# Nanobody replacements at the interface with a DUF6894 family protein

The target is a DUF6894 family protein from Methylobacterium sp. NEAU 140.

Target sequence: MPRYLVTTYDGITVSDPGGIELPDLDALAIVLRQTLSAIMHDEGGRPGRNEFWADAHNECGERVMTARVSLSVAVP

Starting nanobody, numbered sequentially rather than by an antibody scheme: QVQLQESGGGLVQAGDSLRLSCAASGRTSSRIIMGWFRQAPGKEREFVAASDGITDYGDSVKGRFTISRNNAKNTVYLQMNSLKPEDTAVYYCVAMVLTRSSGGTYSSVSLYWGQGTQVTVSS

Backbone model:
């Protein structure tokens, strides 16, 4: 299975050199979506924390996928 | 470390239903997202379902399979309805573990796989 390096952002960027093995890009999209949903659930209520993303790179170092989530609450 | 115990596989006829279970044990301080993949003979593993707040399904099972979770038992279930011979595969439980960094604001992703349970759907 292809290996992907997943990096997340929640105010601090940290690379995970271990990576994960997944069969294809469709599976990778699911993993990124599930990861951001979990991060937003855990972190989305904190002051100043309203934008998160996850990037995935293949073994060649190419960025193959990005997922982003944000929340805005405005009082008119 | 996370350990996974799958159960519920078997031989059924087309049109039947089957329910798979997977219990996760190990550290509980990290966020664990549970799901299912399957591997048919001669094919690559493919995504089936995952759930933790948001539920995702593979296109070939959408509408027929339902994932659910008992958080108190760290157990995920896969209800498989209207089974087809094409659903014949080894079904793998997967745990996606999100580990917080010190400071509590960052996650890394690790995958743990079960040993698999065979589902066979005869015509």
């Amino acid at each position: 299975m292809p290996r992907y390096l997943v990096t997340t952002y929640d105010g601090i960027t940290v690379s995970d050199p271990g990576g994960i093995e997944l069969p294809d890009l469709d599976a990778l999209a699911i993993v990124l979506r599930q990861t951001l949903s979990a991060i937003m659930h855990d972190e989305g209520g904190r002051p100043g924390r309203n934008e998160f993303w996850a990037d995935a790179h293949n073994e060649c170092g190419e960025r193959v996928m990005t997922a982003r989530v944000s929340l805005s609450v405005a009082v008119p | 470390q996370v350990q996974l115990q799958e159960s519920g596989g078997g031989l059924v006829q087309a049109g039947d239903s089957l329910r798979l279970s997977c219990a996760a044990s190990g550290r509980t301080s990290s966020r664990i997202i549970m799901g299912w993949f399957r591997q048919a003979p001669g094919k690559e593993r493919e995504f089936v379902a995952a759930s933790d707040g948001i539920t995702d399904y593979g296109d070939s099972v959408k509408g027929r399979f339902t994932i659910s979770r008992n958080n108190a038992k760290n157990t995920v279930y896969l209800q498989m309805n209207s089974l087809k011979p094409e659903d014949t595969a080894v079904y793998y439980c997967v745990a996606m573990v999100l580990t917080r960094s010190s400071g509590g604001t960052y996650s890394s992703v690790s995958l743990y796989w079960g040993q698999g349970t065979q589902v066979t759907v005869s015509s």

All structures and binding outcomes here are computed predictions, not laboratory measurements.

## The acidic end of the target helix

The first mutant, R100H in the binder's CDR3, leaves predicted affinity about the same. Arginine forms salt bridges with target D42 and E43, but also lies near the positive target R46. Histidine hydrogen-bonds to E43 instead, so lost attraction and relieved repulsion may roughly cancel. The starting design stays.

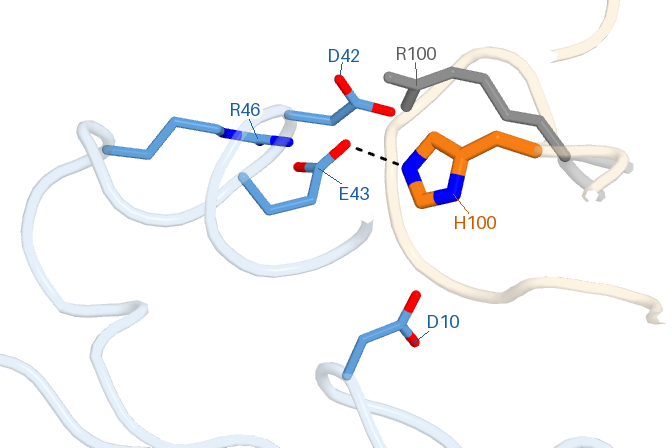
R100H beside target D42, E43 and R46, with the old side chain gray, the new one orange and target residues blue. Only one of the repeated predictions is pictured each time, with dashes for its possible hydrogen bonds; the discussion ignores those that don't recur across predictions.

With R31T in CDR1, the design ranks worse. Arginine rests against target A38 and H41, hydrogen-bonds to H41 and pairs with D42. The model cannot place the threonine mutant reliably, but a short, neutral side chain probably lacks the reach and charge this site favors. R31 is kept.

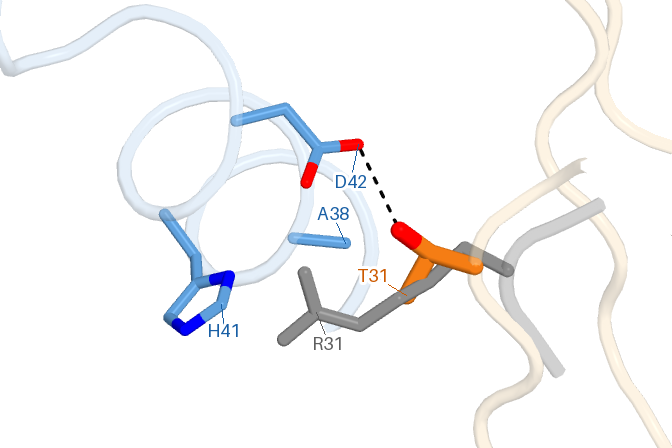
R31T with target A38, H41 and D42.

## CDR3 along the target's strand and helix

Predicted affinity increases with S108G in CDR3. Serine only grazes target D16, and glycine only grazes S15. The changes lie elsewhere: binder V109 gains contact with target V6, binder I33 with A38 and binder R31 with D42, while R100 loses its salt bridge to D42. Glycine's flexible backbone may let the loop settle differently. This mutant becomes the best design so far.

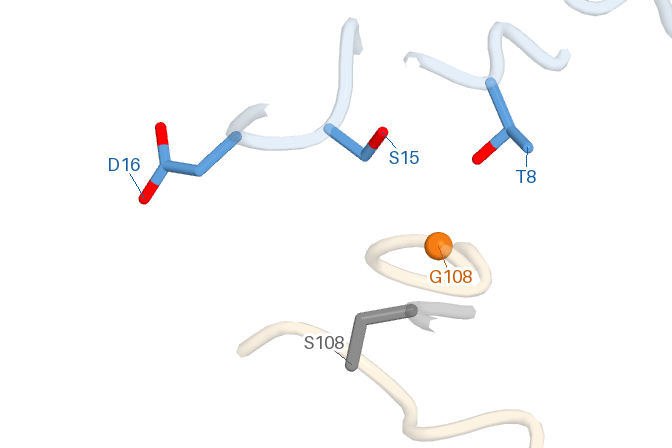
S108G with target T8, S15 and D16.

Adding T105R, also in CDR3, makes the design more likely to bind, by the model. Threonine touches target T13, whereas arginine reaches D10, I12 and R49 and forms a salt bridge with D10. Nearby, binder S107 gains backbone hydrogen bonding to target T8. The new contacts and a reseated loop may outweigh the cost of approaching positive R49. The replacement is carried forward.

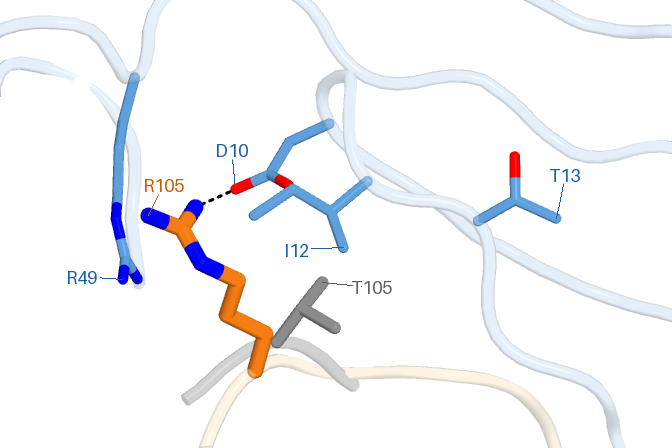
T105R with target D10, I12, T13 and R49.

L98T, earlier in the same loop, ranks far worse than the best design so far. Leucine lies against T35 on the target helix, and the threonine mutant has no dependable modelled pose. A smaller, more polar side chain plausibly leaves a gap in the interface or supports CDR3 poorly. L98 stays.

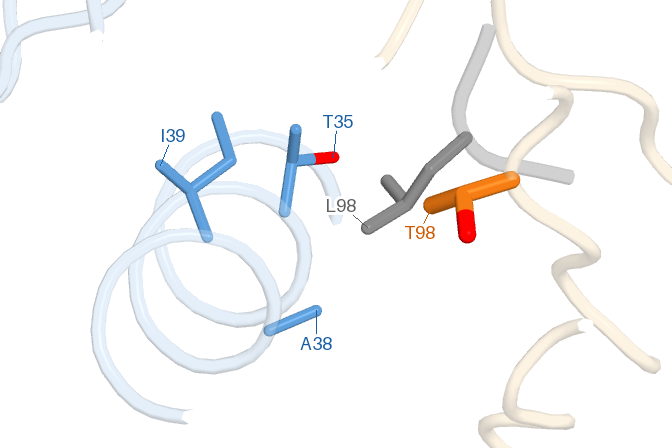
L98T with target T35, A38 and I39.

## CDR2 on the helix and CDR3 at the D10 loop

The CDR2 replacement G53V increases predicted affinity. Glycine makes no lasting contact, while valine meets target H41. Covering that helix surface with a compact nonpolar group appears to be worth more than the hydrogen bond that binder R31 loses to the backbone of target A38. V53 joins G108 and R105 in the best design so far.

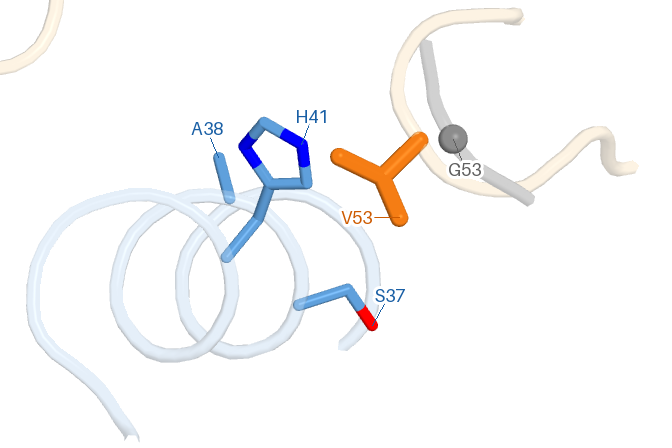
G53V with target S37, A38 and H41.

D56E, further along CDR2, ranks about the same. Both acids form a salt bridge with target R33 and a hydrogen bond with Q34. Glutamate gives up contact with target I30, while binder V53 picks up S37. With the polar interactions preserved, the extra length seems to matter little, and the mutant is set aside.

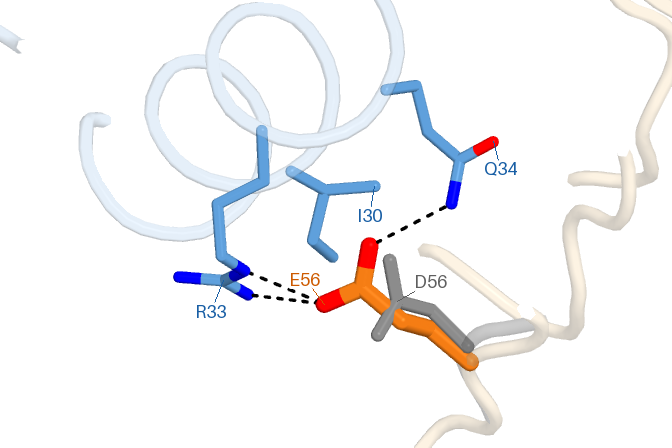
D56E with target I30, R33 and Q34.

Back in CDR3, R105H makes no clear difference to predicted affinity. Arginine's salt bridge to target D10 and its repulsion from R49 give way to hydrogen bonds with both, and histidine rests against D10 and I12. A full positive charge therefore seems unnecessary here. R105 is retained.

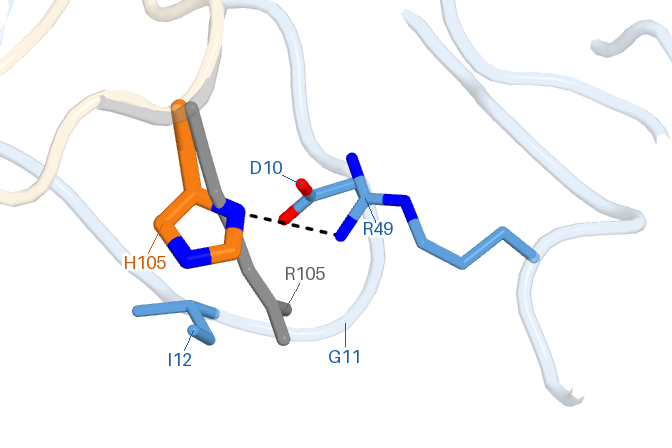
R105H with target D10, G11, I12 and R49.

When V53P in CDR2 is combined with G108D in CDR3, predicted affinity decreases. Proline extends valine's contact with target H41 to S37 and A38, but binder I54 loses contact with target R33, and binder D56 loses its contact with I30 and its hydrogen bond to Q34. At position 108, a backbone hydrogen bond to target T8 disappears and the new acid sits near the negative D16. A distorted CDR2, charge repulsion or both could be responsible. Neither replacement is kept.

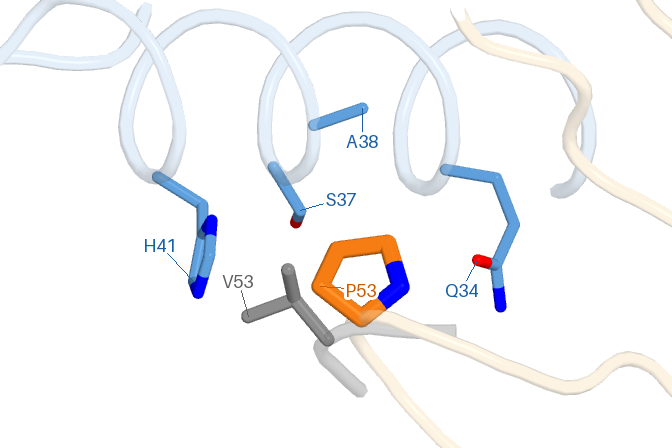
V53P with target Q34, S37, A38 and H41.

## Side chains facing the target's strand and helix

The CDR3 mutant S107F is about as likely to bind, by the model, as the best design so far. Serine touches target V14 and hydrogen-bonds to T8 through the backbone. Phenylalanine keeps some of that bonding and reaches I39 and E43 on the helix, but binder R105 loses its salt bridge to target D10. The ring seems to exchange one set of contacts for another, and S107 stays.

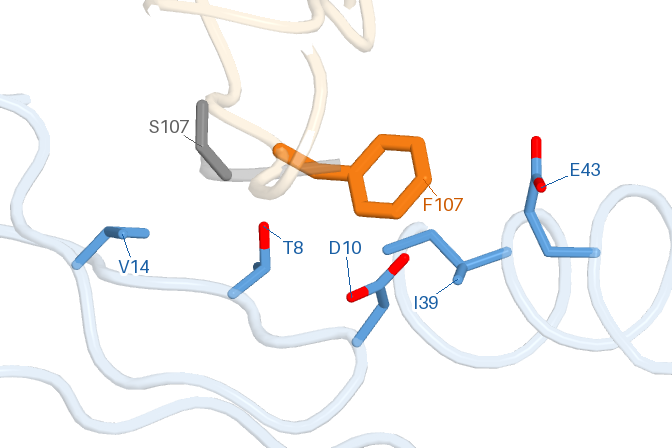
S107F with target T8, D10, V14, I39 and E43.

Predicted affinity decreases sharply with R31E in CDR1. Arginine lies against target A38 and forms a salt bridge with D42, whereas glutamate puts a negative charge beside that same acid. Binder I33, R45 and I54 also lose contacts, and a restored salt bridge from binder R100 to D42 does not compensate. Together with R31T, this suggests that the position needs a long, positive side chain. The mutant is dropped.

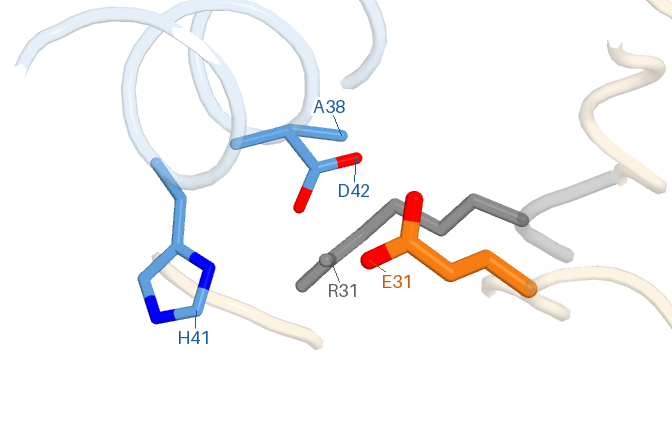
R31E with target A38, H41 and D42.

S110Y in CDR3 leaves the ranking essentially unchanged. Serine only brushes target I20, while tyrosine lies against D16. However, binder Y106 and G108 lose their backbone hydrogen bonds to target T8, which may offset the added surface. Serine remains.

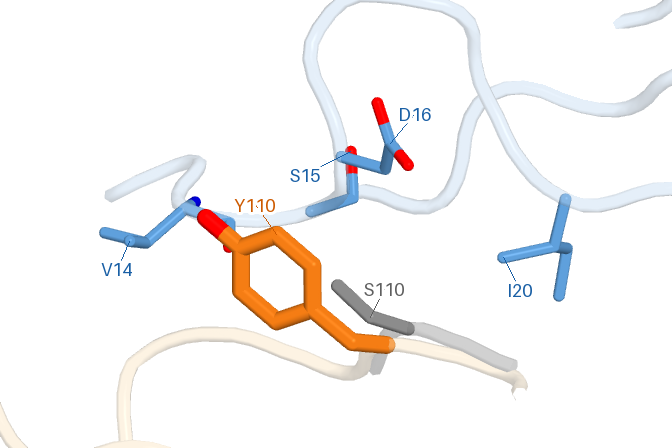
S110Y with target V14, S15, D16 and I20.

A mutant carrying both D56E in CDR2 and V109L in CDR3 ranks better. Glutamate preserves the bonds to target R33 and Q34, and now leans on R33 rather than I30. Valine at 109 touches target V6; leucine spans V6 and the helix residue T35, and its backbone hydrogen-bonds to the backbones of V14 and D16, much as neighboring β-strands pair.

D56E alone made no difference in this same background, which points to V109L, although the two may cooperate. Some contacts of binder residues 105 to 107 are lost, including the one between R105 and target D10. Both replacements enter the best design so far.

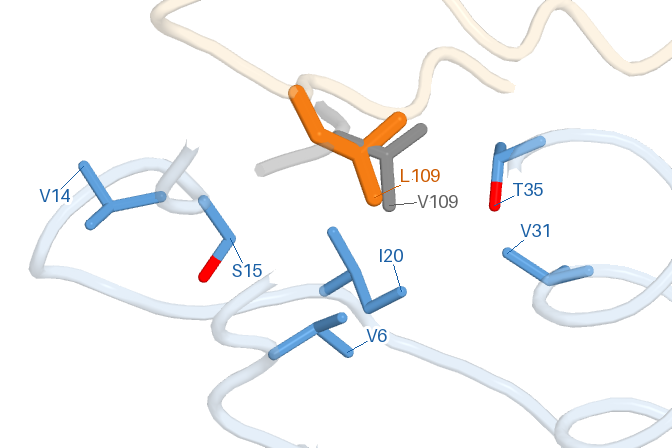
V109L with target V6, V14, S15, I20, V31 and T35.

With L109I, predicted affinity holds steady. Isoleucine still contacts target V6 and T35, but the backbone bonds to V14 and D16 vanish. Since the ranking survives their loss, nonpolar bulk between V6 and T35 may matter more than the strand pairing. L109 is kept.

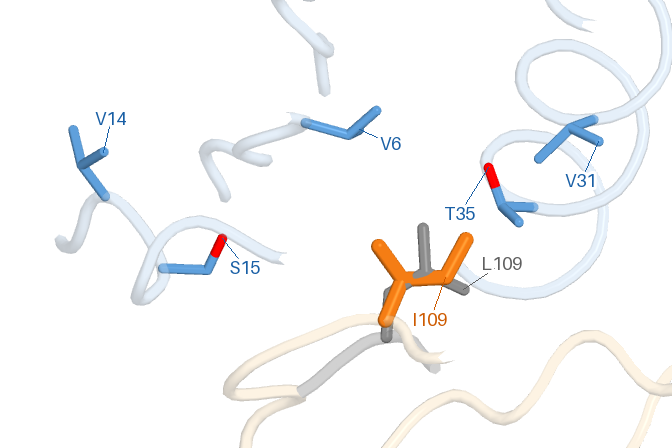
L109I with target V6, V14, S15, V31 and T35.

S107L ranks level with the best design so far. Serine now only skims target I12, T13 and V14, while leucine settles on I12 and makes a backbone hydrogen bond with V14. Binder R105 loses contact with target E43. As with phenylalanine, new contacts bring no net gain, so serine stays.

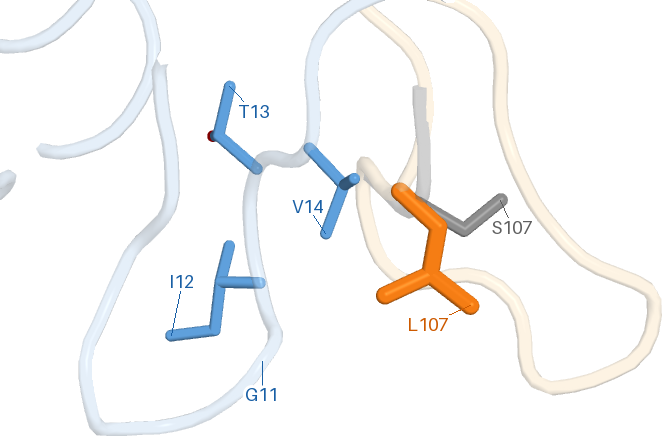
S107L with target G11, I12, T13 and V14.

In CDR1, I33L neither increases nor decreases predicted affinity appreciably. Isoleucine touches target Q34 and T35, and leucine touches Q34 and A38. This helix surface appears to accept either shape of a similarly sized nonpolar side chain. The replacement is not adopted.

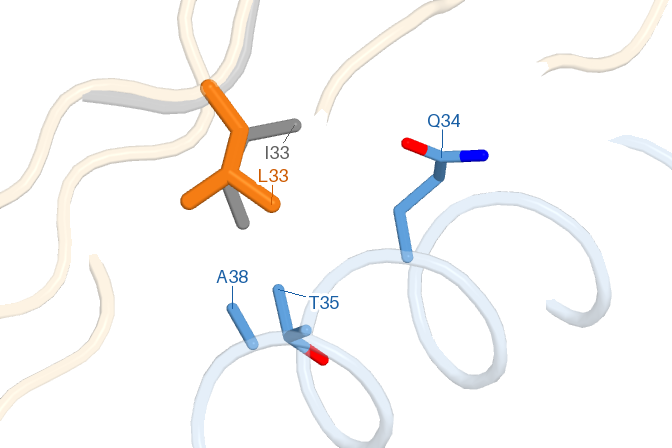
I33L with target Q34, T35 and A38.

By the model, the CDR3 mutant R105P is no more or less likely to bind. In this background, arginine contacts target I12, E43 and R49, with its charge close to that of R49. Proline keeps only I12 and removes the repulsion, while binder R100 loses its salt bridge to D42. Arginine, histidine and proline can all reach I12, which threonine did not, so that contact may matter more than charge. R105 stays.

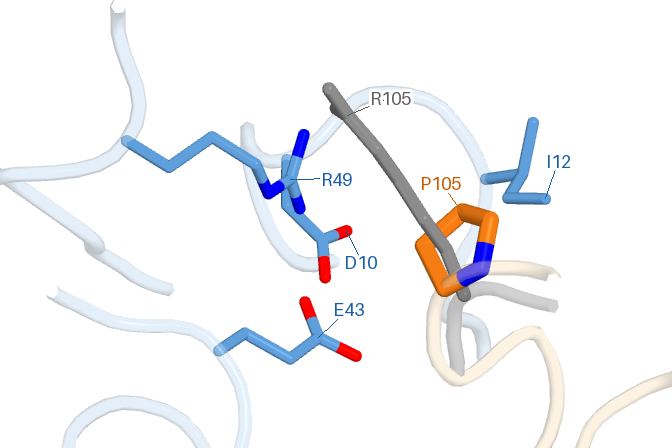
R105P with target D10, I12, E43 and R49.

Pairing S51A in CDR2 with S110R in CDR3 leaves the design ranked about where it was. Serine and alanine at 51 both have only marginal contact with target Q34. At 110, arginine turns a hydrogen bond with target D16 into a salt bridge, but binder I33 and L109 both lose contact with target T35. Looser packing on the helix may cancel the benefit of the charge pair. Neither replacement is carried forward.

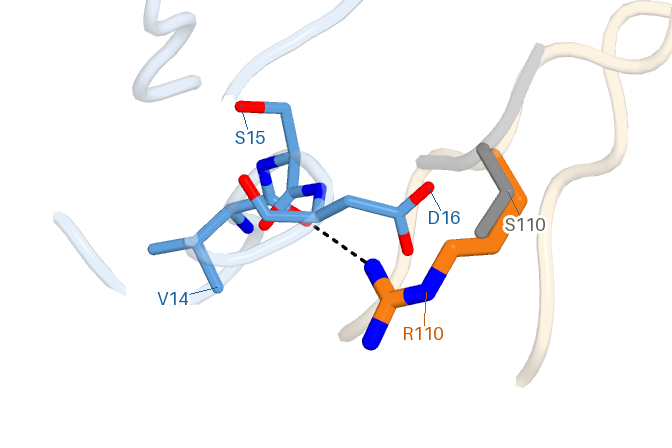
S110R with target V14, S15 and D16.

## What this target wants from a binder

The best design overall carries G53V, D56E, T105R, S108G and V109L. It ranks far better than the starting nanobody, and its predicted interface is confident.

Final sequence: QVQLQESGGGLVQAGDSLRLSCAASGRTSSRIIMGWFRQAPGKEREFVAASDVITEYGDSVKGRFTISRNNAKNTVYLQMNSLKPEDTAVYYCVAMVLTRSSGGRYSGLSLYWGQGTQVTVSS

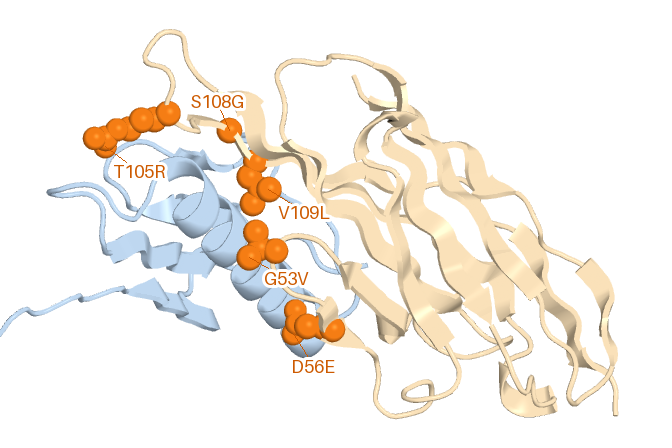
The final complex, with the target pale blue, the binder pale orange and side chains that differ from the start shown as orange spheres.

The predictions favor a binder that covers the target helix with nonpolar side chains and matches its charges. Binder R31 pairs with target D42, and either acid at binder position 56 serves target R33 and Q34. Between them, the model favors valine over glycine at 53 and accepts isoleucine or leucine at 33. Binder L98, which lies against target I39 in the final complex, appears important to keep.

Along the target's strand, the predictions favor glycine at binder position 108 and leucine or isoleucine at 109, bridging target V6 and T35. Position 105 accepts varied side chains that reach target I12. Arginine and histidine are comparable at 100, and extra bulk at 107 or 110 brings no predicted gain. Binder F37, R45, F47, A50, I54, M96, Y106, L111 and W113 complete the modelled interface, but were never varied.

The predictions argue most strongly against an acid at binder position 31 and against threonine in place of L98. They also disfavor shortening R31 to threonine, and combining proline at 53 with aspartate at 108.